User: The target is the UPF0250 protein BA177_12630 from Gammaproteobacteria.

Target sequence: MSDEKPSLLEFPCEFPIKMMGRDSAEFQTTARRIVEQHAGPVSDEAIRTSPSRNGRFISITITIDAESQAQLDAIYIDLSAHDDVLVAL

Starting minibinder sequence: SRLAEIERLIRLIRENLEAFTREEDVSETRKEAFRTKLRKVSEEAKRSDDAIEVLEPALKLAKQL

The predicted pose of the binder on its target:
């Protein structure tokens, strides 16, 4: 049983995971891998990217059907630990 | 100045995230993740000649919350 307080999110729900890092294949692969480890395969249609003004950074939003707060928390723990992920919201 | 603009952008990012984290639908794990990343993006910005390019997309994401 998780000791974390539950969120007010009603599960299952559509949840946009917002990330930023340097614009590299390594970052994009890592971001997708972390999300898929907990949420299962995501379609390319669920992924939105936006490069920074000079192209050195990229934001990635992966929208999942989140099944529980524990699932989301596991994703954010892994994103927080990874140095290639500069922003995880 | 450039340093002042960097400090302003960092402050705006923090303010948007703090307002969002006071809402009941953000878990403590998610709050801690962004605090950790805010520290990382702030350090990157302070070391970079291109700090505004780092901070503007981070602020845009924070405003979408």
């Amino acid at each position: 049983m998780s000791d974390e307080k539950p969120s007010l999110l009603e599960f299952p729900c559509e949840f946009p995971i917002k990330m930023m890092g340097r614009d590299s294949a390594e970052f994009q692969t890592t971001a997708r891998r972390i999300v898929e480890q907990h949420a299962g395969p995501v379609s390319d249609e669920a992924i939105r990217t936006s490069p920074s003004r000079n192209g050195r950074f990229i934001s990635i939003t992966i929208t999942i059907d989140a099944e529980s707060q524990a699932q989301l928390d596991a994703i954010y723990i892994d994103l927080s630990a990874h140095d290639d992920v500069l922003v995880a919201l | 100045s450039r340093l002042a603009e960097i400090e302003r952008l960092i402050r705006l990012i923090r303010e948007n995230l703090e307002a969002f984290t006071r809402e009941e639908d953000v878990s403590e794990t998610r709050k801690e993740a962004f605090r950790t990343k805010l520290r990382k993006v702030s350090e990157e910005a302070k070391r970079s000649d291109d700090a505004i390019e780092v901070l503007e997309p981070a602020l845009k994401l924070a405003k979408q919350l």

Reply: All structures and outcomes here are computed predictions, with no experimental confirmation.

User: Where does the binder variant with D25Q and L61F stand relative to the start?

Reply: It is predicted to fall behind. Originally, binder loop residue D25 only brushes target S7, L8 and L9, while L61 in helix 3 rests against target K18 and S59. The variant cannot be placed reliably on the target. A bulkier ring may fit poorly at 61, but neither swap is tested alone.

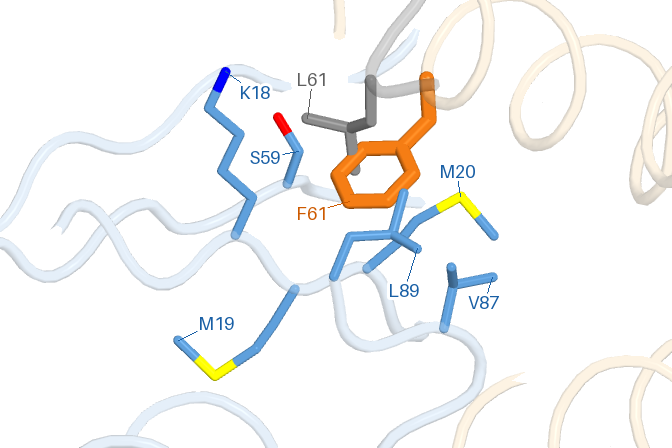
L61F is shown near target K18, M20 and S59, with the old side chain gray, the new one orange and target residues blue. The close-ups each come from a single predicted structure, whose polar contacts are dashed; the text counts only contacts that most of the models share.

User: Is the variant with K37E and V41S predicted to bind more strongly?

Reply: No, it is predicted to bind more weakly. In binder helix 2, K37 hydrogen-bonds to the target backbone at L79, S80, H82 and V85, and V41 grazes target L86 and V87. The variant's position is uncertain. Glutamate cannot donate hydrogen bonds to backbone oxygens and may be repelled by them, though V41S could also contribute.

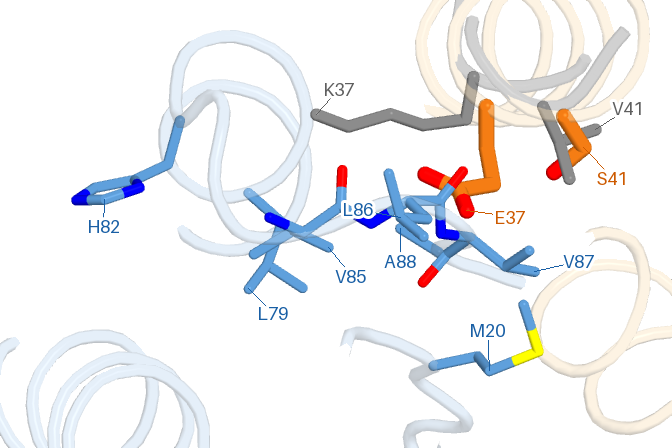
K37E and V41S are laid onto the earlier design's pose, near target L79, H82, V85, L86 and V87.

User: Would you expect R30D with E53D to destabilise the complex?

Reply: Yes, the complex is likely destabilised, and no dependable arrangement emerges. Binder R30 in helix 2 lies against target F15 and Y76. Binder E53 in helix 3 hydrogen-bonds along the target's S52 to R56 loop and forms a salt bridge with R56. Charge reversal at 30, shorter reach at 53, or both could be responsible.

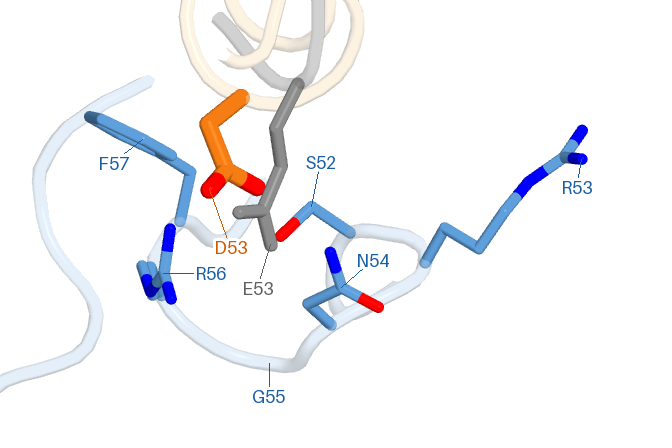
E53D is laid onto the earlier design's pose beside target S52 through F57.

User: Does T36Y reduce the binder's predicted affinity?

Reply: Yes, predicted affinity drops. T36 in binder helix 2 only skims target S80. A large tyrosine may not fit there, but its placement is too uncertain for contacts to establish why.

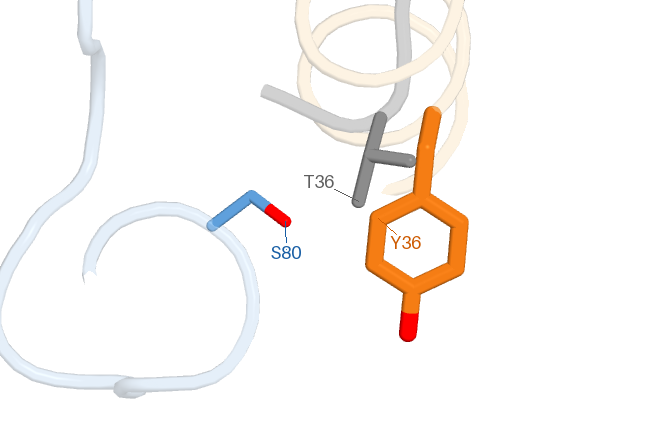
T36Y is shown beside target S80.

User: Where does the variant with E23R and V54L stand?

Reply: It is predicted to be far ahead of the start, so both swaps enter the best design so far. In binder helix 3, V54 contacts only target F57, whereas leucine also reaches M20 and L86. Binder L61 gains contact with target M20, and binder Q64 a hydrogen bond to target K18, although salt bridges to target R22 and R56 disappear.

Binder loop position 23 has no lasting target contact before or after. Better filling of the hydrophobic patch by L54 is therefore the likelier explanation, though this pair does not separate the swaps.

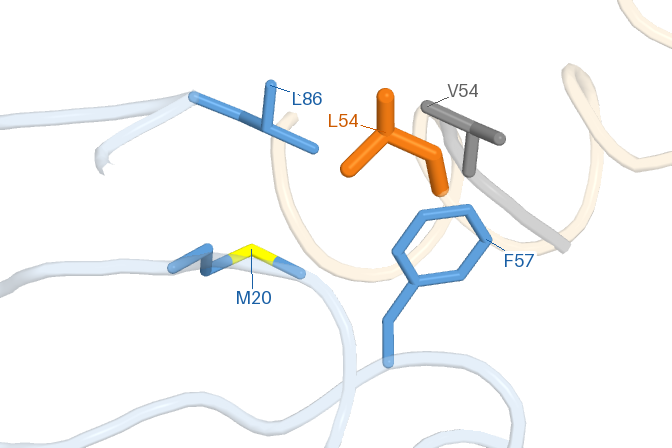
V54L is shown with target M20, F57 and L86.

User: Is adding R30E predicted to strengthen binding?

Reply: No, predicted binding is far weaker than for the best design so far. The binder's arginine lies against target F15 and Y76, while the glutamate variant has no reliable docked position. A negative charge may be unwelcome near target D73.

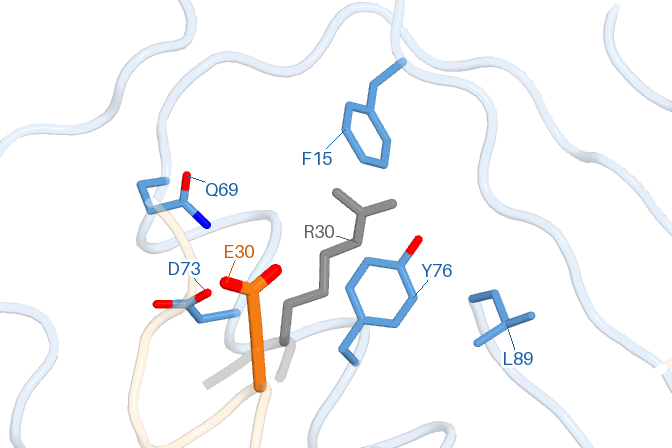
R30E is shown with target F15, D73 and Y76.

User: Would you expect L54A to destabilise the complex?

Reply: Yes, a large destabilisation is predicted. Alanine keeps contact with target F57 but no longer reaches M20 or L86, and binder L61 also loses target M20. This single swap supports the idea that position 54 needs enough hydrophobic bulk to cover the patch.

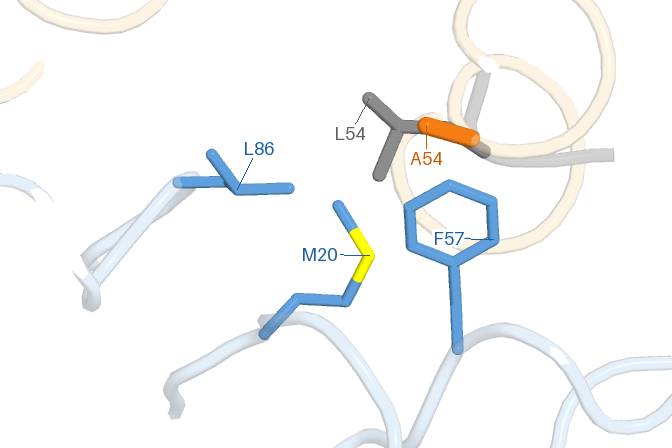
L54A is shown with target M20, F57 and L86.

User: Does F34A reduce predicted affinity?

Reply: No, it raises predicted affinity and joins the best design so far. F34 in binder helix 2 presses against target A88 and L89, which alanine hardly reaches. Elsewhere, binder K37, L61 and Q64 gain contact with target V87, S59 and K18, respectively, while binder L54 loses target L86 and binder L61 loses target M20. Removing the ring may let the helices settle more comfortably.

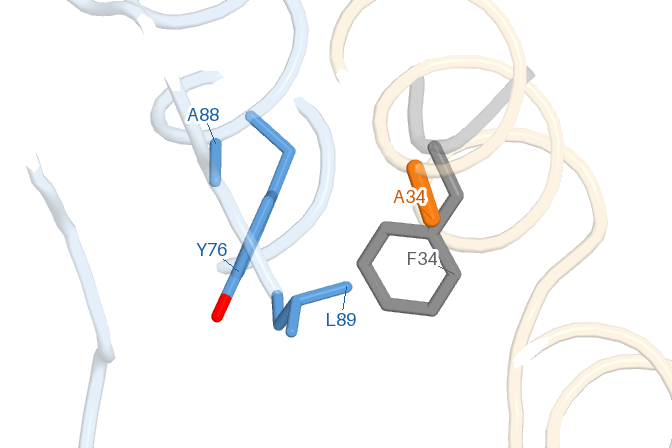
F34A is shown with target Y76, A88 and L89.

User: Where does R30L with L54F stand against the best design so far?

Reply: It is predicted to be far behind. Binder L30 keeps target Y76 but loses F15. Binder F54 extends beyond target F57 to M20, L86 and V87, yet binder K37 loses hydrogen bonds to the target backbone at S80 and H82. The ring may shift the binder unfavorably despite its added contacts, but either swap could carry the cost.

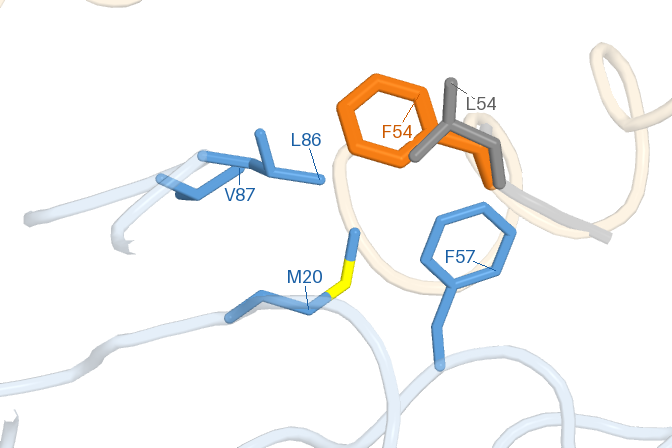
L54F is shown with target M20, F57, L86 and V87.

User: Is the Q64V variant predicted to bind more strongly?

Reply: No, weaker binding is expected. Q64, at the end of binder helix 3, lies against target K18 and hydrogen-bonds to it. Valine only grazes that lysine, and binder L61 loses target S59. Glutamine's length and polar tip probably suit this spot better.

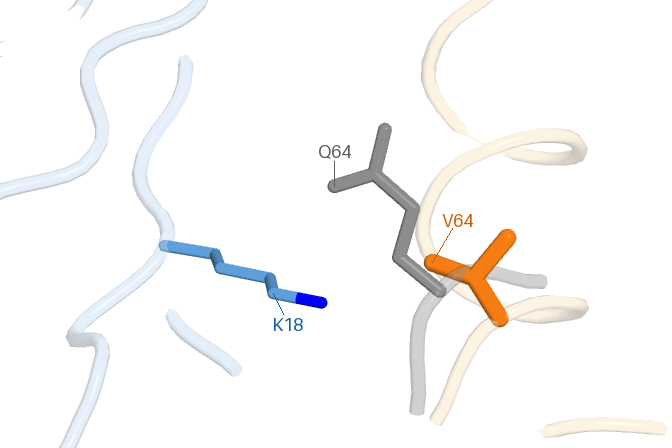
Q64V is shown beside target K18.

User: Would you expect R30I to destabilise the complex?

Reply: Yes, the complex is likely less stable. Like leucine, isoleucine keeps target Y76 and loses F15, while binder L61 trades target S59 for M20. A shorter, branched hydrophobic side chain seems an imperfect substitute for arginine against these aromatic residues.

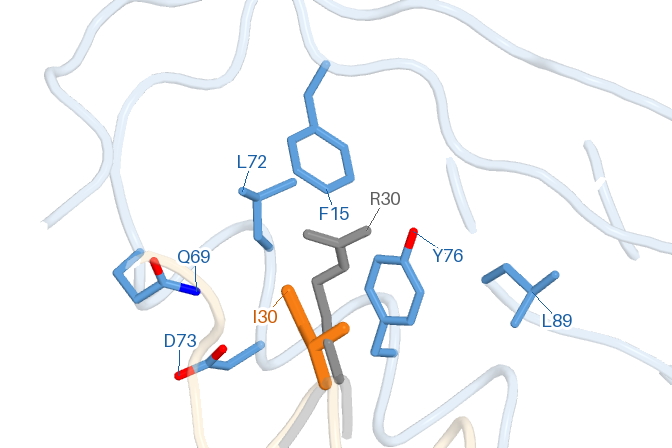
R30I is shown with target F15, D73 and Y76.

User: Does I52E reduce predicted affinity?

Reply: Yes, the modelled affinity falls. Neither side chain at this position in binder helix 3 makes steady contact with the target, and binder L61 actually gains target M20, so the contacts do not explain the result. An effect on the binder's own fold is possible.

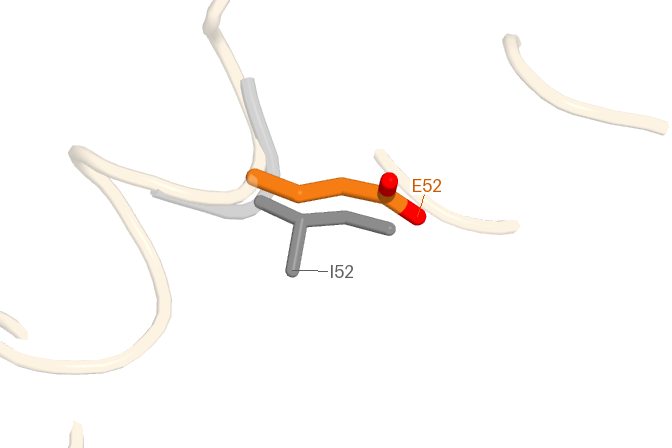
I52E is shown with no target residue close enough to draw.

User: Where does L65D stand against the best design so far?

Reply: It is predicted to trail by a wide margin. L65, the binder's last residue, nestles against target K18 and L89. Aspartate forms a salt bridge with K18 but gives up L89. Although binder L17 and F20 now reach target L89, the new interactions apparently cannot replace leucine's hydrophobic fit.

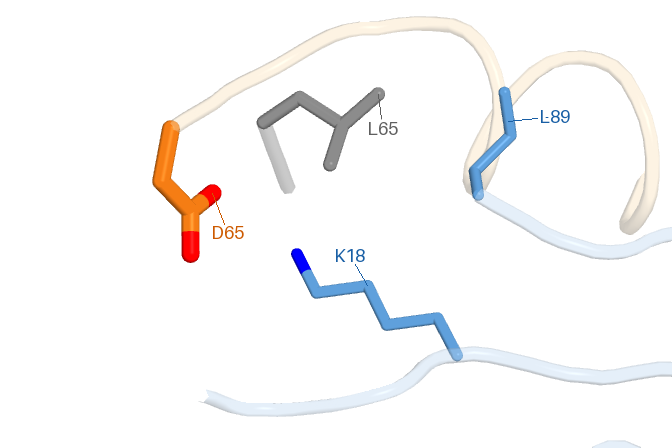
L65D is shown with target K18 and L89.

User: Is the variant with E24I and L65Y predicted to bind more strongly?

Reply: No, it is predicted to bind far more weakly. At binder loop position 24, isoleucine makes fuller contact with target L8 than glutamate does. Binder Y65 keeps target L89 and hydrogen-bonds to its backbone, but loses K18. Together with L65D, this suggests that leucine's shape suits position 65, though E24I may share the blame.

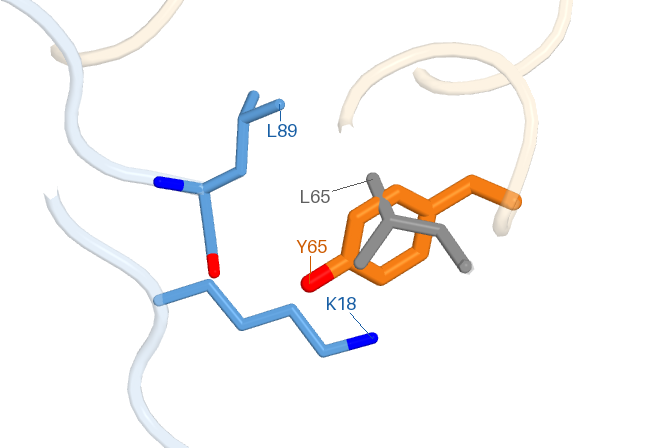
L65Y is shown with target K18 and L89.

User: Would you expect K37T to destabilise the complex?

Reply: No, a large stabilisation is predicted, and K37T joins the best design so far. Lysine reaches the target backbone at S80, H82 and V85. Threonine instead hydrogen-bonds to the backbone of target A88 and sits against V87 and L89. Its hydroxyl and methyl groups plausibly suit a strand offering both backbone polarity and hydrophobic side chains.

Binder L17 also gains target L89, and binder T36 and K40 engage target S80. Among the losses is binder K40's salt bridge with target D83.

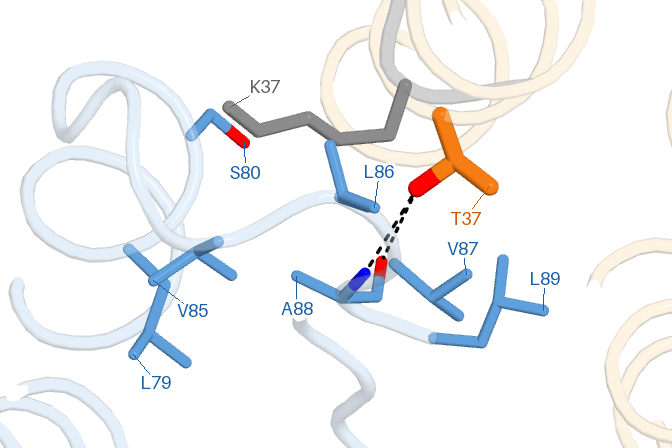
K37T is shown with target S80, V85, V87, A88 and L89.

User: Does R30A with E56N reduce predicted affinity?

Reply: No, predicted affinity stays about the same, and neither swap is carried forward. Binder A30 gives up target F15 and Y76 and only brushes D73, while E56N in binder helix 3 removes a salt bridge with target R53. Binder E53 shifts from target G55 and R56 toward R53, and binder L54 regains target M20. These adjustments may compensate, so R30 does not look indispensable in this setting.

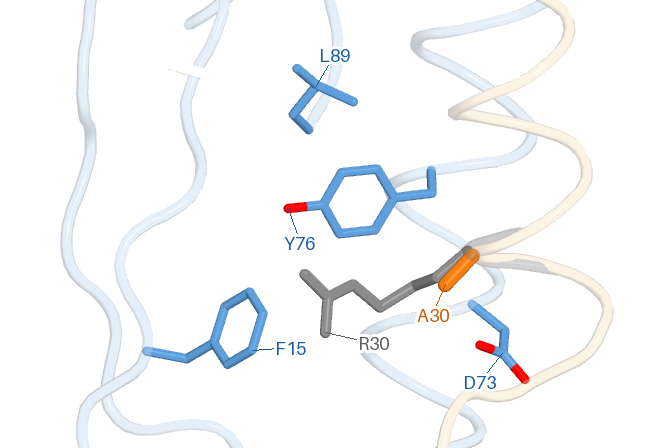
R30A is shown with target F15, D73 and Y76.

User: Which design is best overall?

Reply: The one carrying E23R, F34A, K37T and V54L, which is predicted to bind far better than the start.

Final sequence: SRLAEIERLIRLIRENLEAFTRREDVSETRKEAARTTLRKVSEEAKRSDDAIELLEPALKLAKQL

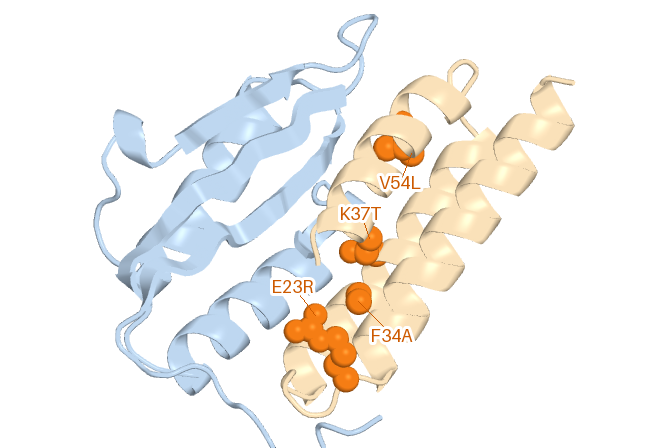
The final complex is shown with the target pale blue, the binder pale orange and the side chains that differ from the start as orange spheres.

User: What does this target want from a binder?

Reply: The predictions favor side chains sized to fit the target's hydrophobic strands. On the binder, that means a small alanine at 34 and threonine at 37 beside target V87 to L89, leucine at 54 near target F57 and M20, and leucine at 65 against target L89.

Around these, they favor binder Q64 hydrogen-bonding to target K18. The best design also has binder E53 holding the target's S52 to R56 loop and binder K40 bonding to the target backbone, though neither is tested alone. At binder position 30, arginine against target F15 and Y76 beats glutamate or isoleucine, but alanine is tolerated alongside E56N once T37 is present.

The predictions argue against acidic residues at binder positions 30, 52 and 65, aromatic bulk at 34 and 36, alanine at 54 and valine at 64. An added contact or salt bridge alone does not ensure better predicted binding.